# Swapping side chains on a minibinder for a lipocalin-like protein

The target is a lipocalin-like domain-containing protein from Bacteroidota.

Target sequence: MKVLIISLSLLLGIVNTPDEKPKNKLIGSWSLVQFKYGQDAEFNDVPEFMYYVKNITESHFSWCSYNPEDGNVIGSGGGTYEAVNGSYIESTEFWFPSGTSIPGTKTKFKSKIKGNMWTISGYIKEVELNPSTGEMVPIDSIYMSEVWQRLGGV

Starting minibinder: MKIFFFFFFDKGYLLKVLKKLIKILKKYEDDSDVDSLEKYIEENYDDDPELVEDLKELLEMIREYGDKNYSIKDYIRAVEFLYYFFIKNI

A model of the two together, with the target as the first chain:
């Protein structure tokens, strides 16, 4: 009786096939290949002189945009992210260039992965220079969508 | 891309120039080439010679780093991406 109970407990404890969380498909390196914003009917290809790479780990994202011909960095940023229920939320912690204001630290997007393609969409704030004050003022929310292609490996 | 570095320190001036260029490109009805567009800019914005010079410099940079055979549609794509990139990430 006790040996059977211990053995049964070991078998239940040997549900050592832990329910592995579904593999996080976002992990990897991605290149921005197409974008759309505002009322564009179609996606546009990213200009060839500006590469935009995003690296995703289990907990962090980082991105860098650079000219591939000379390696000069145009901008970079990163932080933590959450990916839940078809949403992708970036919490930006660092950025370059410095001395600019980043509106809000959290950005929420709809997110869909199909094969090696990752599409995000959402709304960003368009800003405008107020010529009277010299301040950047939010003027509207603009729809955007980005298509990312997985880099390297499979 | 020295011109983008220079513009970063002029607080949103880059956004002003990019947004203006998008409006110009979308209104431009002669779909020929960048030289004709530069002439159009000179003729229609002669009251702001500094802006004209900055718009032309931006067009020339896109030509140099992109493709010398870029159409007006390709210039629209490039300038729209730059504007989008800066409002989203900067």
């Amino acid at each position: 009786m006790k040996v059977l109970i211990i053995s049964l407990s070991l078998l239940l404890g040997i549900v050592n096939t832990p329910d592995e969380k579904p593999k996080n498909k976002l992990i990897g390196s991605w290149s921005l290949v197409q974008f759309k914003y505002g009322q564009d009917a179609e996606f546009n290809d990213v200009p060839e002189f500006m590469y935009y790479v995003k690296n995703i780990t289990e907990s962090h994202f980082s991105w860098c945009s650079y000219n591939p011909e000379d390696g000069n960095v145009i901008g970079s940023g990163g932080g933590t992210y959450e990916a839940v229920n078809g949403s992708y939320i970036e919490s930006t912690e660092f950025w370059f260039p410095s001395g600019t204001s980043i509106p809000g630290t959290k950005t929420k997007f709809k997110s869909k992965i199909k094969g090696n393609m990752w599409t995000i969409s959402g709304y960003i704030k368009e800003v405008e220079l107020n010529p009277s004050t010299g301040e950047m003022v939010p003027i509207d929310s603009i729809y955007m969508s980005e298509v990312w292609q997985r880099l390297g490996g499979v | 891309m020295k011109i983008f570095f220079f513009f970063f320190f002029d607080k949103g001036y880059l956004l002003k120039v990019l947004k203006k260029l998008i409006k110009i490109l979308k209104k431009y009805e002669d779909d020929s080439d960048v030289d004709s567009l530069e002439k159009y800019i000179e003729e229609n914005y002669d009251d702001d010679p500094e802006l004209v010079e900055d718009l032309k410099e931006l067009l020339e940079m896109i030509r140099e780093y992109g493709d010398k055979n870029y159409s007006i549609k390709d210039y629209i794509r490039a300038v729209e991406f730059l504007y989008y990139f800066f409002i989203k990430n900067i």

All structures and binding changes here are computed predictions, not laboratory measurements.

## 1. What do L82V and Y84R do?

In binder helix 5, L82 touches target M50, while Y84 lies against target Y37, I124 and M144 and hydrogen-bonds to E146. Predicted affinity falls sharply, so the starting design remains the parent sequence, the best so far and the base for further swaps. No reliable complex emerges, perhaps because arginine's charge suits this largely hydrophobic patch poorly.

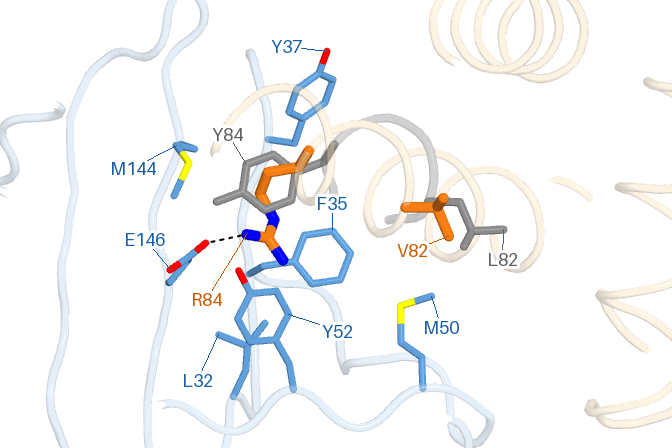
Y84R and L82V near target Y37, M50 and E146, with old side chains gray, new ones orange and target residues blue. Only one of the repeated predictions is pictured each time, with dashes for its possible hydrogen bonds; the discussion ignores those that don't recur across predictions.

## 2. How do F8L and L15V fare?

F8 in binder helix 1 rests on target P97, and L15 in helix 2 grazes target V127 and M136. The pair is predicted to be deleterious and is dropped. L8 finds no lasting contact and V15 only brushes V127, suggesting that the smaller side chains fall short.

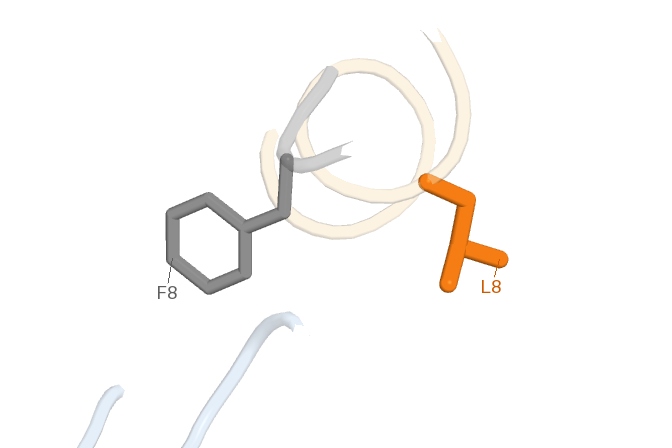
F8L, with the old binder overlaid on the new pose.

## 3. What about Y65Q and Y70L?

Y65 in binder helix 4 touches target F49, and the binder's loop residue Y70 hydrogen-bonds to target E48. Predicted binding is reduced, so neither swap stays. Both new residues touch F49, and Q65 hydrogen-bonds to target N67. However, E48 loses its hydrogen bond and its salt bridge with binder R77, which may outweigh those gains.

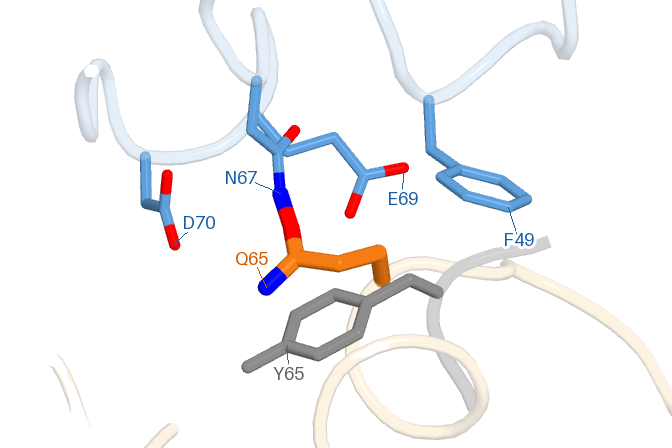
Y65Q beside target F49, N67, E69 and D70.

## 4. What happens with Y70H and Y83W?

Binder Y70 bonds to target E48, while Y83 in helix 5 leans on target Y37 and hydrogen-bonds to E126. These swaps are expected to reduce affinity greatly and are discarded. The binder cannot be placed reliably. Tryptophan is bulkier and lacks tyrosine's hydroxyl, but either swap could be responsible.

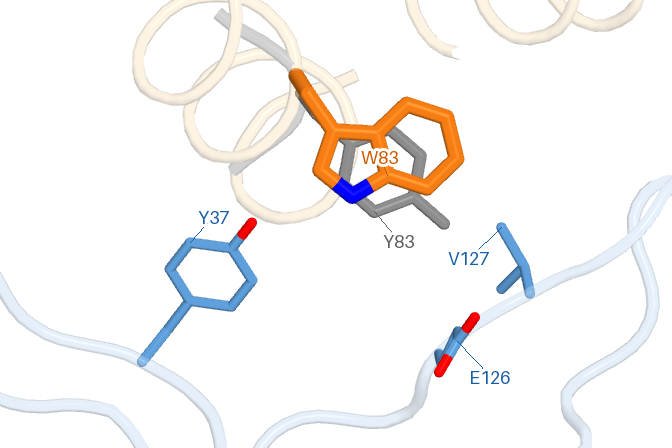
Y83W near target Y37, E126 and V127.

## 5. Where do F8M and K88I lead?

Binder F8 touches target P97. K88 in helix 5 lies along target I124 and M144 and forms a salt bridge with E146, close to the like-charged K54. Predicted affinity falls steeply, and the parent sequence stands. With no dependable complex to inspect, losing the salt bridge is only a plausible cause.

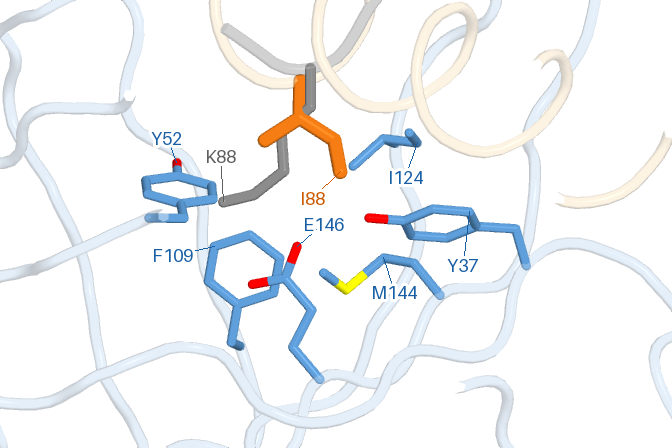
K88I among target I124, M144 and E146.

## 6. What comes of G66N, F81R and F85L?

Binder G66 skims target F49. In helix 5, F81 nestles among target L32, F35, V46, P47 and M50, and F85 among target M50, Y52, W63, S65 and I74. The trio is predicted to be strongly deleterious and is dropped. No convincing binding mode remains, possibly because a charge enters one hydrophobic pocket while the other loses a ring.

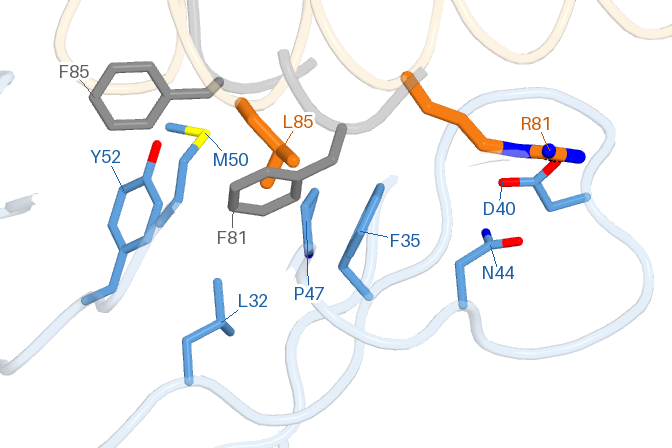
F81R and F85L near target F35, P47, M50 and Y52.

## 7. How about F85Y, N89H and I90Q?

Binder F85 sits beside target S65, N89 hydrogen-bonds to target Y52 and touches W63, and terminal I90 grazes target S101 and I102. Predicted affinity rises sharply, and this variant becomes the parent sequence.

Y85 keeps the ring's contacts and adds a hydrogen bond to S65. H89 retains the old interactions and also presses against Y52. Q90 bonds to the target backbone at T100 and K125 and touches V127. Adding hydrogen bonds while keeping the pocket filled probably helps, though no swap can be credited alone.

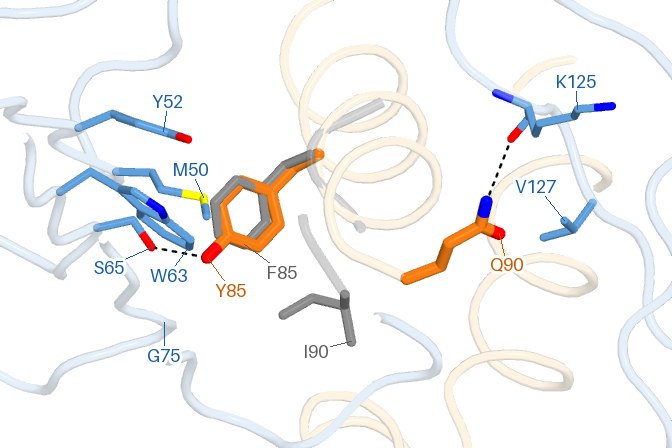
F85Y and I90Q with target Y52, W63, S65, K125 and V127.

## 8. What do Y65R, D67E and Y70F change?

Binder Y65 rests on target F49, while loop residues D67 and Y70 lightly touch the target around E48. The modelled interface deteriorates markedly, so the swaps are discarded. R65 still meets F49, but E67 and F70 have no stable partners. Such small losses do not explain so large a drop.

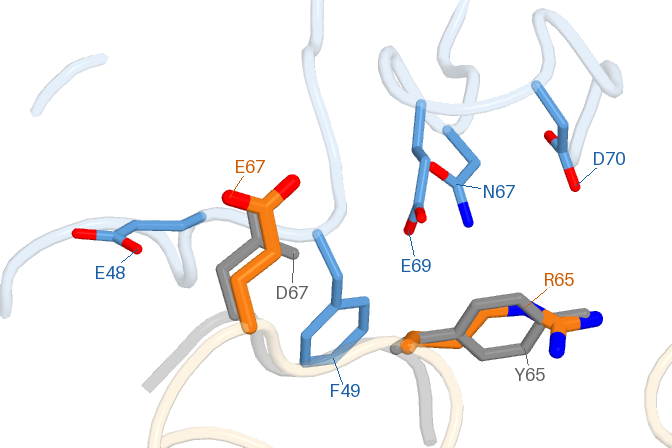
Y65R and D67E near target E48, F49 and N67.

## 9. What follows from L15F, F86H and I87T?

Binder L15 grazes target V127 and M136, F86 brushes target I74, and I87 sits against target I124. Predicted binding is greatly reduced, and nothing is kept. F15 makes firmer contact and T87 still reaches I124, but H86 has no steady partner and binder Y84 loses I124. Making helix 5 more polar may loosen its packing.

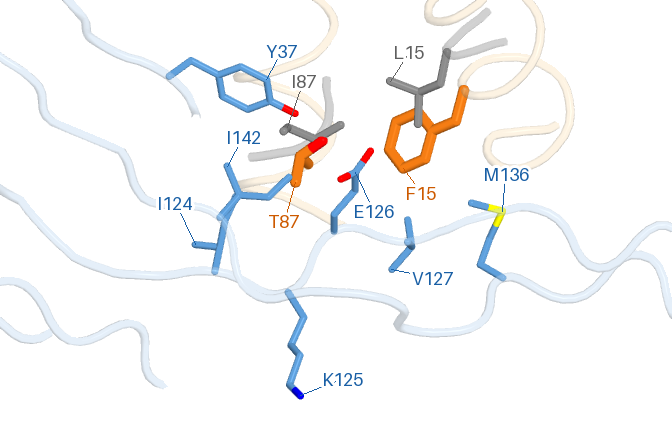
I87T and L15F beside target I124, V127 and M136.

## 10. How do F8W and F86M compare?

In the parent sequence, F8 touches target I74, F96 and P97, and F86 skims I74. The pair is expected to reduce affinity substantially and is set aside. Neither new residue holds a contact, and binder A78 loses target P47. The phenylalanines may simply fit better.

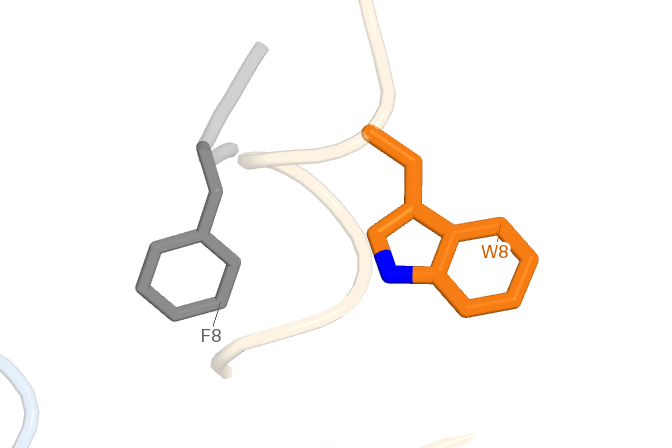
F8W, with the old binder superimposed on the new pose.

## 11. What about F8Y, E80Y and F86H?

Binder F8 and F86 both lie by target I74, while E80 in helix 5 touches target Y37 near the like-charged D40. Predicted affinity falls a long way, leaving the parent sequence in place. Y8 keeps its packing and bonds to the backbone of target V73, and Y80 meets target F35. H86 has no lasting contact, though, and binder Q90 loses its backbone bond to target T100, which may contribute.

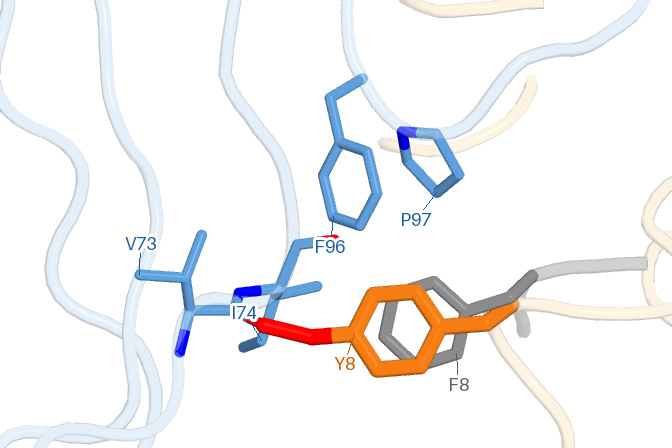
F8Y with target V73, I74, F96 and P97.

## 12. What happens with Y65F, D67F and I87L?

Binder Y65 contacts target F49, D67 grazes target E48, and I87 meets target I124. The modelled interface deteriorates severely, and the variant is dropped. The binder shifts: F65 moves to target N72 and I74, F67 finds no partner, and L87 adds target E126 and I142. Binder F8 loses I74 and F96, so the shift may cost more than it brings.

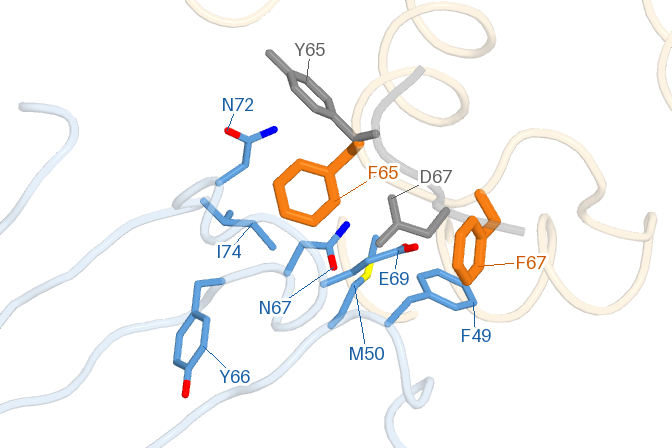
Y65F and D67F near target F49, N67, N72 and I74, with the old binder overlaid on the new pose.

## 13. Where do A78W, Y85H and F86A lead?

In binder helix 5, A78 touches target P47 and F49, Y85 bonds to target S65, and F86 brushes target I74. The swaps are predicted to be highly deleterious and are not kept. W78 holds the same partners, but the binder shifts. H85 engages target Y52 and W63 while losing M50, S65 and I74, suggesting that it underfills the pocket.

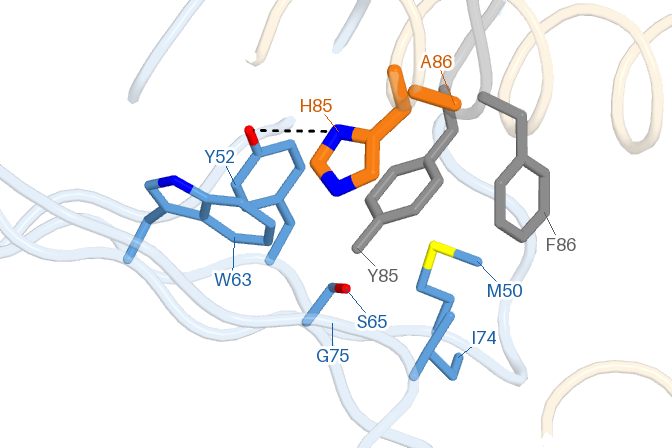
Y85H and F86A among target Y52, W63, S65 and I74.

## 14. What do F8W, E64R and A78K do?

Binder F8 meets target I74, F96 and P97, A78 meets target P47 and F49, and E64 in helix 4 has no stable partner. Predicted binding is reduced, so the parent sequence stays. W8 now touches F96 and P97 and bonds to the I74 backbone, K78 adds a salt bridge to target E48, and R64 remains unengaged. These contacts leave the decline unexplained.

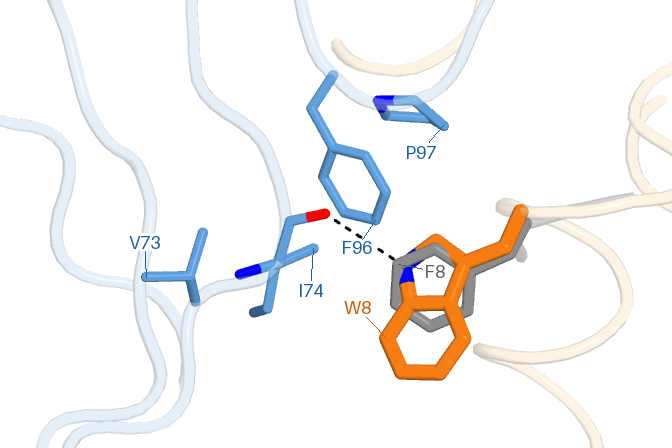
F8W beside target V73, I74, F96 and P97.

## 15. How do K16Y and E80K fare?

K16 in binder helix 2 makes no lasting contact, and E80 touches target Y37 near the acidic D40. The modelled interface improves, and both swaps join the parent sequence. Y16 reaches target L129 and P131. K80 lies against target F35 and Y37 and forms a salt bridge with D40. The new packing and the switch from repulsion to attraction could each contribute.

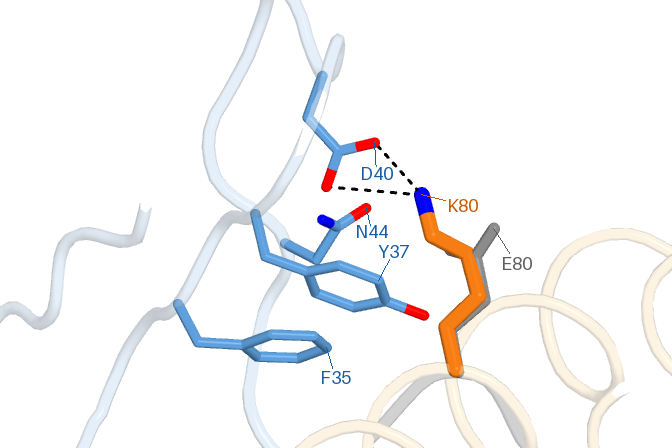
E80K with target F35, Y37, D40 and N44.

## 16. What comes of F6I, I87L and K88R?

F6 in binder helix 1 has no steady partner, I87 touches target I124 and E126, and K88 pairs with target E146. Predicted binding is essentially unchanged, so the parent sequence is retained. I6 stays unengaged and L87 keeps the same partners. R88 adds a salt bridge to target E90 and contacts with F109 and I124, but remains near target K54. Conserving hydrophobicity and charge probably explains the tolerance.

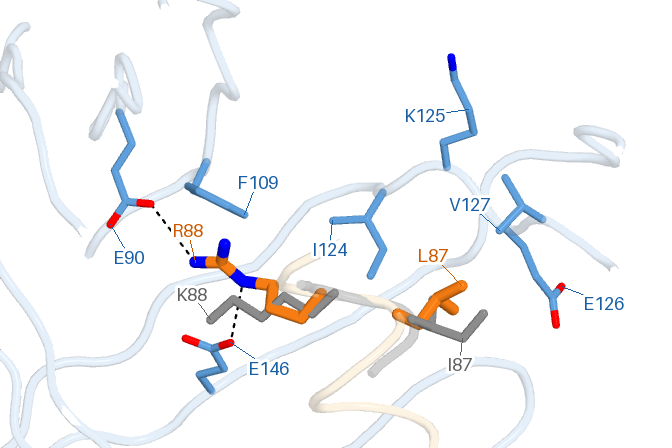
K88R and I87L near target E90, F109, I124, E126 and E146.

## What does this target want from a binder?

The best design overall is variant 15, which carries K16Y, E80K, F85Y, N89H and I90Q. Its predicted binding is greatly improved over the start, with a confidently modelled interface.

Final sequence: MKIFFFFFFDKGYLLYVLKKLIKILKKYEDDSDVDSLEKYIEENYDDDPELVEDLKELLEMIREYGDKNYSIKDYIRAVKFLYYYFIKHQ

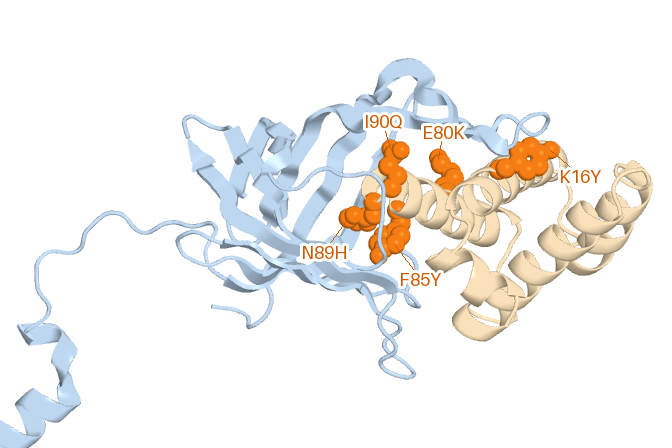
The final complex, with the target pale blue, the binder pale orange and side chains that differ from the start as orange spheres.

The predictions favor an interface carried by aromatic residues on binder helix 5. F81 fills a hydrophobic pocket, while Y83, Y84 and Y85 combine packing with hydrogen bonds to target E126, E146 and S65, respectively. Positive charges at binder positions 80 and 88 complement target D40 and E146, and isoleucine or leucine at 87 covers target I124. Binder H89 and Q90 add hydrogen bonds at the tip, while F8, Y16 and Y65 supply rings on other helices.

Variants fare worse in the predictions when they put arginine at binder position 81 or 84, shrink 85, remove the charge at 88, enlarge A78, or replace F8, Y65, Y70 or F86. Every swap comes with others, so these are patterns to avoid rather than proven effects of single residues.